User: How does a small helical binder grip a surface where aromatic and aliphatic side chains lie among charged ones, so that covering the oily parts risks taking water away from the charges? The target is a bacterial miniconductance mechanosensitive channel, possibly just one domain of it.

Target sequence: MTDTFKNWRGMSNSGCRRMKRSLFIDQSSVHFMSDEEQQKLKDFLLLDQYLNAKNSEIEEFNKHLSNQSRYNKRRLTNIGTFRAYVEFYLRQHKGIAQNQTIIVRQLQPTSQGLPLEIYAFTNTIAWVSYEAIQSDIFDHLIAILPEFGLRVYQAPSGHDLQRLTAEIHPS

Starting minibinder: MTPKEQMDELNKIQEVPLLKMMALMKKLIAMGLAAAKDPEKRKEYEAFKKEYDVKDKEFDAFAAVIFARREELYELMQ

Structure prediction before any mutation:
Amino acid sequence: MTDTFKNWRGMSNSGCRRMKRSLFIDQSSVHFMSDEEQQKLKDFLLLDQYLNAKNSEIEEFNKHLSNQSRYNKRRLTNIGTFRAYVEFYLRQHKGIAQNQTIIVRQLQPTSQGLPLEIYAFTNTIAWVSYEAIQSDIFDHLIAILPEFGLRVYQAPSGHDLQRLTAEIHPS
Amino acid sequence: MTPKEQMDELNKIQEVPLLKMMALMKKLIAMGLAAAKDPEKRKEYEAFKKEYDVKDKEFDAFAAVIFARREELYELMQ
């Protein structure tokens, strides 16, 4: 075990490339999940175990609350569930070194949205494979956001602002 | 062949199987999402998932052999 841990660190330096990149989430799309939304995500089969375990934790926590504390009930959020999905996706992804650090963390909100940072290592130093792995991951994560009711942050463009100005002041 | 040349060869050998598994995982997820929207597609998804799980285990066994050989070559290069 100890020797395996040392080799894990050495392999990181010689056979892997670091991937550190954030996905910026529109904070207005963050919400508590309905039962319907949860059921849909269980049908992914990648999240069934997570959602079942998390709901059990929430039920246990809520058992100890009085009726006066119902506003303090813990509930599942779509961003927390998406974060768990990203970690699960990375841990199943064959292009990601499973013996290296994998971190999916929510950073402080900014004027550019809510950053979800992905820090992991690819299994290869080959340029083509590294780009394919990174593109595969981020294209998927962007495309699947709507299934969690989330949106990528998108600042109003200059074009959008010009349209709004024209509608209010059509001169 | 030098240990470095052997390492480069191992990277080549695993590249195509790796890209294939990435495509299969993407297909599995897409089929799961489709099955969530259309109950008639769930049987097809479950059949593909069974096939995927077999290929997933086969790839892990292949990758373990590659990993063990890379560990040997890495030590020789130190």

Expert: It has to match shape while leaving polar groups a partner or access to water. All structures and outcomes here are computed predictions, not measurements. Each mutant is made from, and compared with, the best design so far, called the template. Swaps are always in the binder, and the residues they contact are the target's.

User: Leu33 rests against target Phe44, Ile144 and Glu147, Asp56 forms a salt bridge with Lys94, Phe67 meets Met11, and Asn11 has no stable partner. Gain, loss or no change from N11D/L33V/D56S/F67H?

Expert: A large predicted gain, making this the template. Val33 keeps target Phe44 and Glu147, Ser56 hydrogen-bonds to Lys94, Asp11 grazes Ala126, and His67 is free. Smaller side chains at 33 and 56 may let the helices seat better, but no swap can be credited alone.

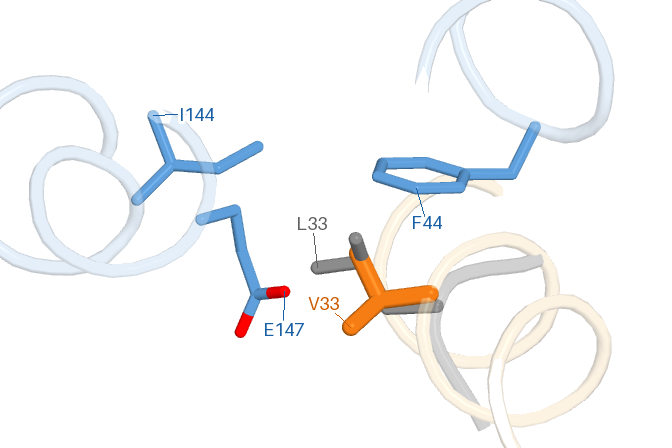
L33V is shown with the old side chain gray, the new one orange, and target Phe44, Ile144 and Glu147 blue. These views use one predicted model apiece and draw its polar contacts as dashes; a bond that most other predictions lack is treated as absent in the text.

User: Met25 lies on target Tyr89, Gln92 and His93, and Ile29 on Tyr89 and His140. Glu71 brushes Met11, while His67 is free. Would M25R/I29V/H67D/E71Q disrupt binding?

Expert: Yes, predicted binding weakens, so the template stays. Arg25 hydrogen-bonds to the backbone of target Tyr89 and Gln92 but leaves His93, and Val29 loses Tyr89. Asp67 and Gln71 are unengaged, while binder Met7 reaches target Trp8. The new polar bonds may not repay the thinner nonpolar cover.

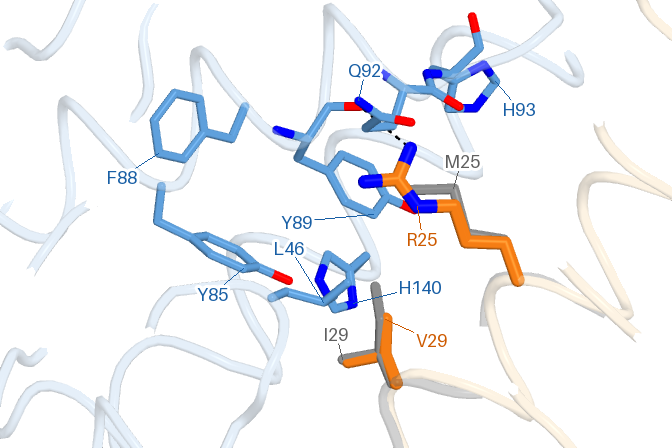
M25R/I29V is shown with target residues including Tyr89, Gln92, His93 and His140.

User: Glu15 skims target Val128 and Ser129, and Glu71 skims Met11. Does E15M/E71R reduce affinity?

Expert: Yes, predicted affinity falls sharply. Met15 settles on target Val128, Arg71 meets Met1 and Thr4, and the binder shifts. Replacing two acids changes its charge considerably, which might favor a poorer placement.

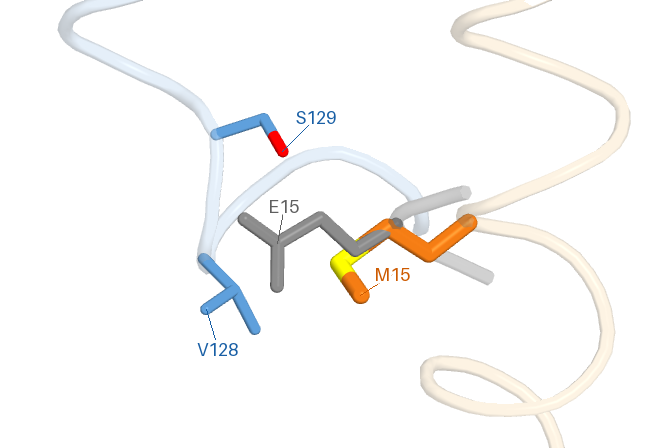
E15M is shown beside target Val128 and Ser129.

User: Gly32 just reaches target Phe44, and Phe59 lies against Lys94. Gain, loss or no change from G32S/F59Y?

Expert: A predicted gain, and both swaps enter the template. Ser32 hydrogen-bonds to the backbone of target Leu45, while Tyr59 keeps a ring against Lys94. Serine adds a small polar group and suits a helix better than glycine, though either swap could be responsible.

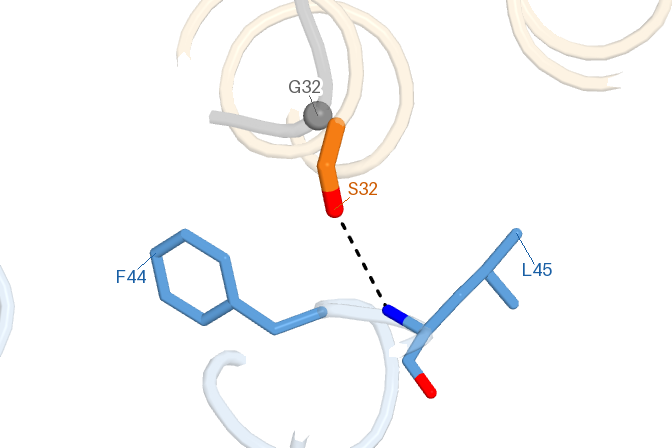
G32S is shown beside target Phe44 and Leu45.

User: Met22 contacts target His93, Ile133 and Asp136, and Met25 covers Tyr89, Gln92 and His93. Asp60 pairs with Lys94, and Glu71 is now free. Would M22L/M25F/D60Q/E71R disrupt binding?

Expert: Yes, modelled binding suffers. Leu22 touches target His93 and Lys94 but loses Ile133 and Asp136, and Gln60 only grazes Lys94. Phe25 keeps the old partners, Arg71 finds none, and binder Ser32 loses its hydrogen bond. The missing salt bridge and leucine's shorter reach are plausible costs.

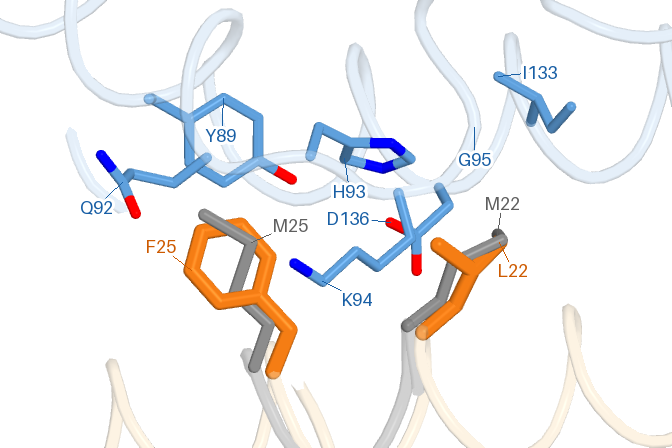
M22L/M25F is shown with target residues including Tyr89, His93, Ile133 and Asp136.

User: Leu18 sits on target Lys94, Gly95 and Ile133. Ser32 bonds to Leu45 and Ser56 to Lys94, while Glu71 is free. Does L18Q/S32G/S56D/E71K reduce affinity?

Expert: Yes, computed affinity decreases. The binder moves: Gln18 bonds to the backbone of target Cys16 and Arg18, Asp56 pairs with Arg18 and Lys20, Lys71 meets Trp127, and Gly32 holds nothing. Losing a nonpolar anchor along with both serines may release the original placement.

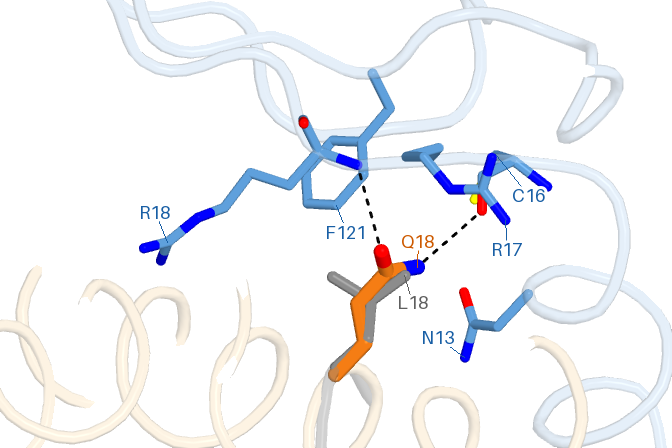
L18Q is shown near target Cys16, Arg17, Arg18 and Phe121, with the old binder laid onto the new pose.

User: Lys26 pairs with target Asp136, Val33 touches Phe44 and Glu147, Tyr59 leans on Lys94, and Lys43 has no partner. Gain, loss or no change from K26R/V33L/K43A/Y59F?

Expert: Essentially no predicted change, so the template stands. Arg26, Leu33 and Phe59 keep the same target partners, and Ala43 stays free. The interface swaps probably preserve enough of the original charge and shape.

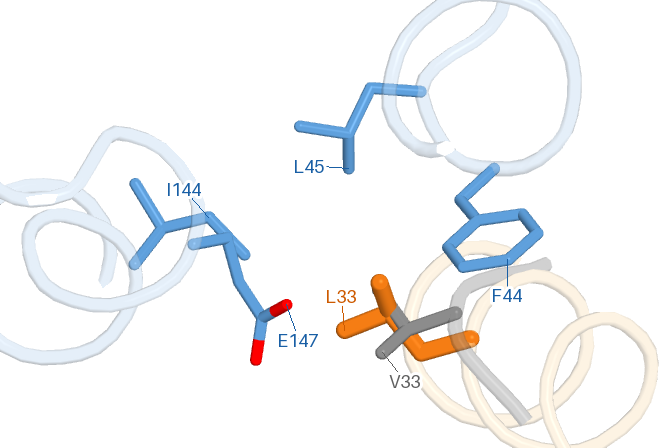
V33L is shown with target Phe44, Leu45, Ile144 and Glu147.

User: Lys12 makes no lasting contact, and Tyr74 brushes target Trp8. Would K12A/Y74W disrupt binding?

Expert: No, predicted binding looks undisturbed, and the template is unchanged. Trp74 meets target Ser14, and Ala12 grazes Trp127. Binder Lys37 nears the like-charged target Lys40, and binder Ser32 loses its hydrogen bond, so small gains and losses may cancel.

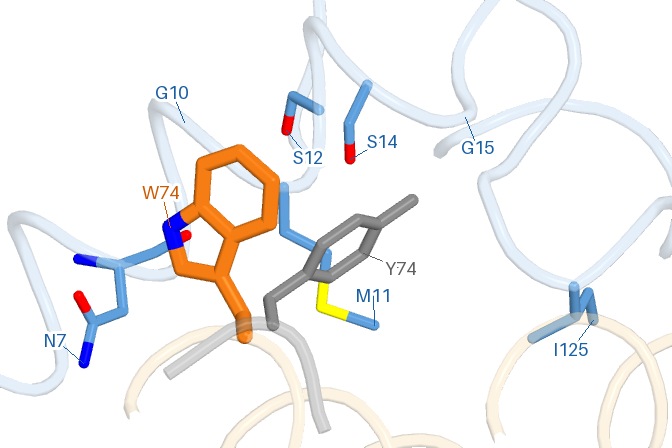
Y74W is shown with target residues including Asn7, Met11 and Ser14.

User: Met25 covers target Tyr89, Gln92 and His93, Lys26 pairs with Asp136, Tyr52 skims Gln92 and Lys94, and Gln78 is free. Does M25F/K26N/Y52D/Q78I reduce affinity?

Expert: No, modelled affinity seems steady, and the swaps are not kept. Asn26 hydrogen-bonds to target Tyr89 and Asp136 and touches His140, perhaps making up for the salt bridge. Phe25 retains Tyr89 and Gln92, Ile78 finds Trp8, and Asp52 is unengaged.

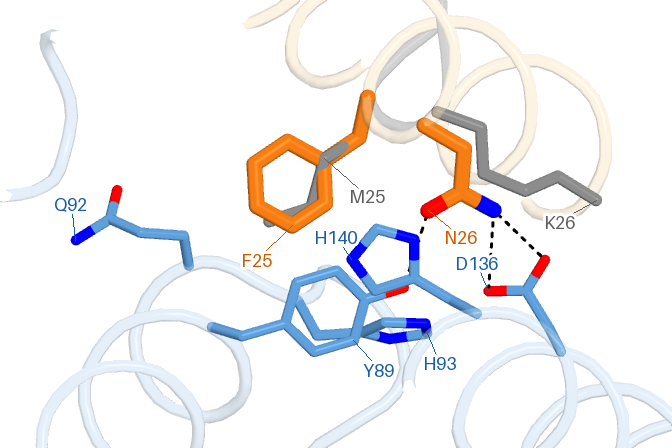
M25F/K26N is shown with target Tyr89, Gln92, His93, Asp136 and His140.

User: Ser56 hydrogen-bonds to target Lys94, and Tyr59 rests against that same lysine. Gain, loss or no change from S56D/Y59F?

Expert: A large predicted loss. Asp56 forms a salt bridge with target Lys94 and Phe59 stays against it, so the contacts do not explain the drop. Y59F is tolerated in an earlier mutant, which casts suspicion on aspartate. A second acid near binder Asp60 may be costly to strip of water.

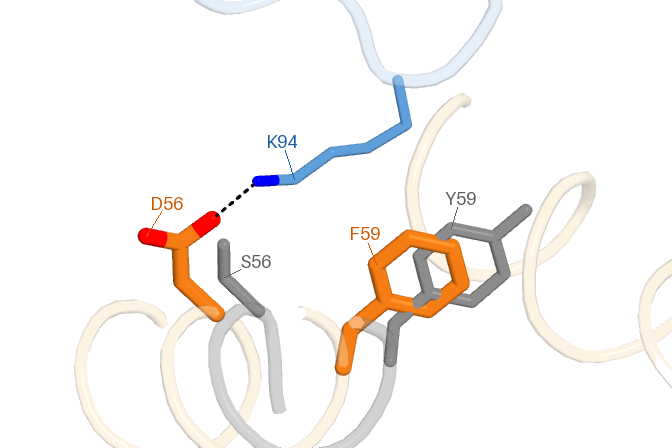
S56D/Y59F is shown around target Lys94.

User: Arg42 brushes target Leu45, Ser56 bonds to Lys94, and Glu75 and Gln78 lack partners. Would R42F/S56Q/E75R/Q78V disrupt binding?

Expert: Yes, severely, according to the prediction. Gln56 still bonds to target Lys94 and also presses against it, while binder Leu18 loses target Gly95. The other new side chains hold nothing. Glutamine may be too long here, though the contacts hardly account for so large a loss.

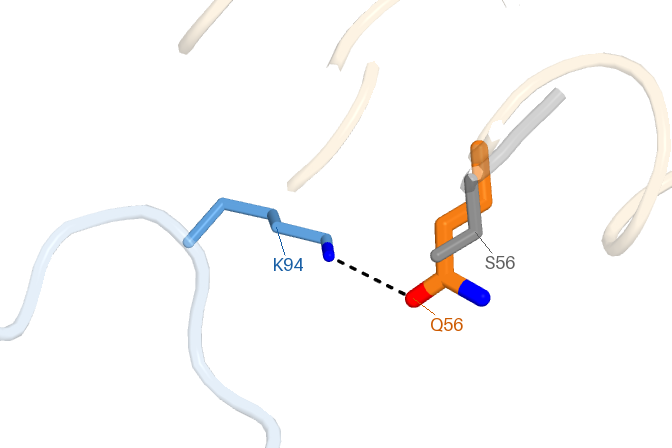
S56Q is shown beside target Lys94.

User: Ala36 lightly touches target Lys40, Asp43 and Phe44, and Glu15 skims Val128 and Ser129. Asp8 and Glu71 are free. Does D8A/E15M/A36K/E71K reduce affinity?

Expert: Yes, expected affinity drops steeply. Lys36 lies on target Phe44 and pairs with Glu147, Met15 meets Ser129, and Ala8 and Lys71 stay free. Binder Ser32 loses its hydrogen bond. Both mutants that combine E15M with a positive residue at 71 fare badly, hinting at a shared cause.

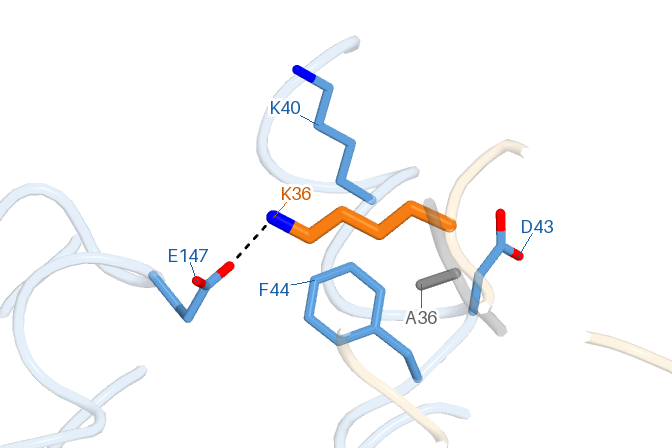
A36K is shown with target Lys40, Asp43, Phe44 and Glu147.

User: Leu18 contacts target Lys94, Gly95 and Ile133, Ser32 bonds to Leu45, Tyr59 flanks Lys94, and Glu71 is free. Gain, loss or no change from L18Y/S32T/Y59H/E71R?

Expert: A large computed loss. Tyr18 trades target Ile133 for Trp127 and Val128, Thr32 touches Phe44 without the backbone bond, His59 stays on Lys94, and Arg71 is free. The binder shifts, its Met22 leaving target Ile133 and Asp136 and its Arg42 pairing with Asp43. Added bulk at 18 or 32 may displace the first helix.

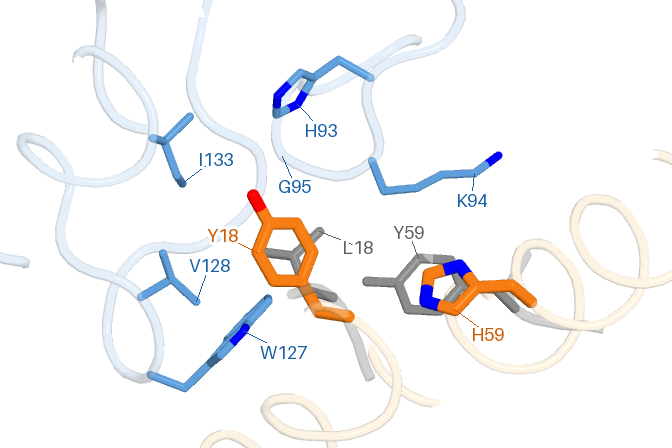
L18Y/Y59H is shown with target residues including Lys94, Trp127, Val128 and Ile133.

User: Met22 spans target His93, Ile133 and Asp136, Val33 meets Phe44 and Glu147, Ser56 bonds to Lys94, and Glu75 is free. Would M22I/V33I/S56D/E75K disrupt binding?

Expert: Yes, predicted binding is weaker. Ile22 keeps only target His93, Ile33 adds Ile144, Asp56 pairs with Lys94, and Lys75 is free. Binder Leu18 loses target Ile133, and binder Ser32 its hydrogen bond. As with leucine, a branched residue at 22 may lack methionine's reach, but Asp56 is also suspect.

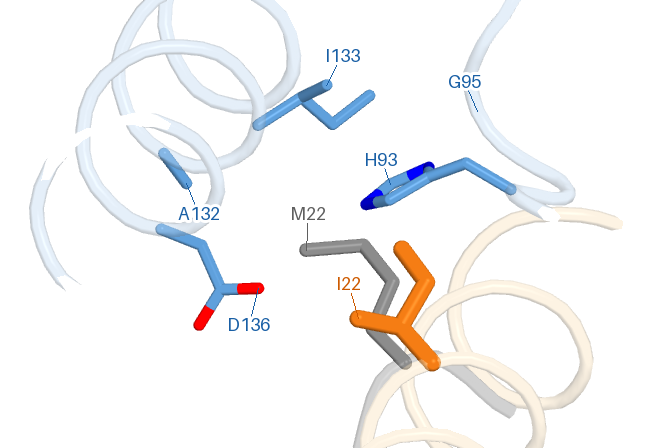
M22I is shown with target residues including His93, Ile133 and Asp136.

User: Leu19 grazes target Ala132, Met25 covers Tyr89, Gln92 and His93, Lys26 pairs with Asp136, and Tyr74 brushes Trp8. Does L19Y/M25L/K26R/Y74W reduce affinity?

Expert: No, predicted affinity increases, and this becomes the template. Tyr19 sits more fully on target Ala132, Leu25 keeps all three partners, and Arg26 preserves the salt bridge. Trp74 is unengaged, and binder Leu18 loses target Gly95. Fuller coverage of Ala132 may help, although no mutant isolates it.

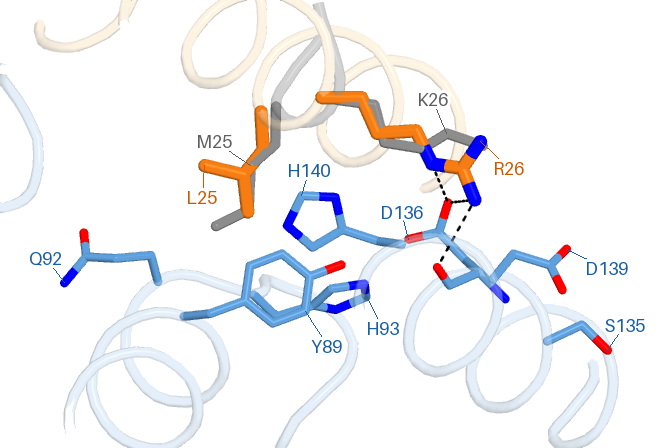
M25L/K26R is shown with target residues including Tyr89, Gln92, His93 and Asp136.

User: Ile29 nestles against target Leu46, Tyr89 and His140, Ser32 bonds to Leu45, Ser56 bonds to Lys94, and His67 is free. Gain, loss or no change from I29V/S32D/S56G/H67Y?

Expert: A large predicted loss. The binder cannot be placed reliably, so its new contacts are unknown. Trimming Ile29, putting a charge near target Leu45 and introducing glycine into a helix could each contribute.

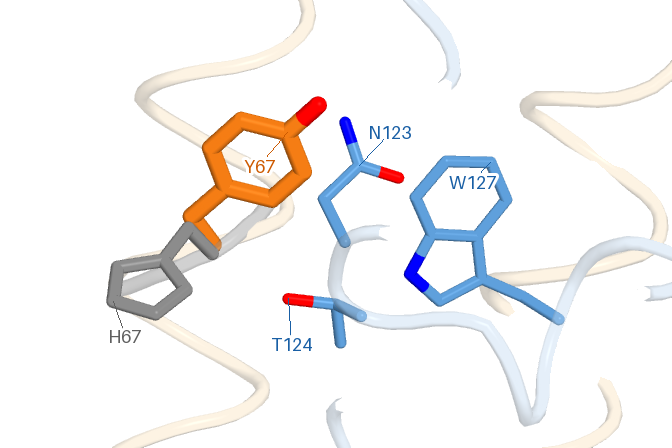
H67Y is shown near target Asn123, Thr124 and Trp127, with the mutant laid onto the template's pose.

User: Which design comes out best, and what does this target want from a binder?

Expert: The best carries N11D/L19Y/M25L/K26R/G32S/L33V/D56S/F59Y/F67H/Y74W. Its interface is modelled with confidence, and its predicted binding is far better than the starting design's.

Final sequence: MTPKEQMDELDKIQEVPLYKMMALLRKLIAMSVAAAKDPEKRKEYEAFKKEYDVKSKEYDAFAAVIHARREELWELMQ

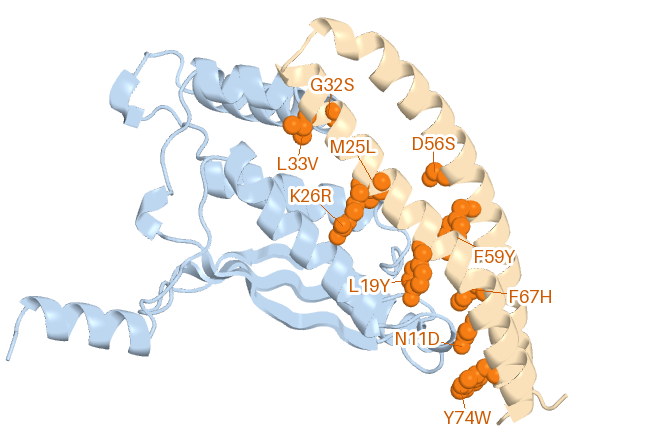
The final complex is shown with the target pale blue, the binder pale orange, and side chains that differ from the start as orange spheres.

The predictions favor a largely nonpolar stripe along the binder's first helix: Leu18 on target Lys94 and Ile133, Tyr19 on Ala132, flexible Met22 on His93 and Asp136, Leu25 and Ile29 around Tyr89, and Val33 on Phe44. Polar contacts border it, with small Ser32 bonding to the target's Leu45 backbone and positive Arg26 and Lys37 pairing with Asp136 and Glu147. Binder positions 25, 26 and 33 appear to allow some variety.

They also favor surrounding target Lys94, with binder Met21 and aromatic Tyr59 against it, a small neutral Ser56 for a hydrogen bond, and acidic Asp60 for a salt bridge.

The mutants predicted to bind worse suggest avoiding glutamine or tyrosine at binder position 18, branching at 22, valine at 29, replacements for Ser56, and Met15 together with a positive residue at 71. These swaps all come in groups, so each warning is an inference. Several of those mutants gain a salt bridge or hydrogen bond, so a new contact is best weighed against the fit it disturbs.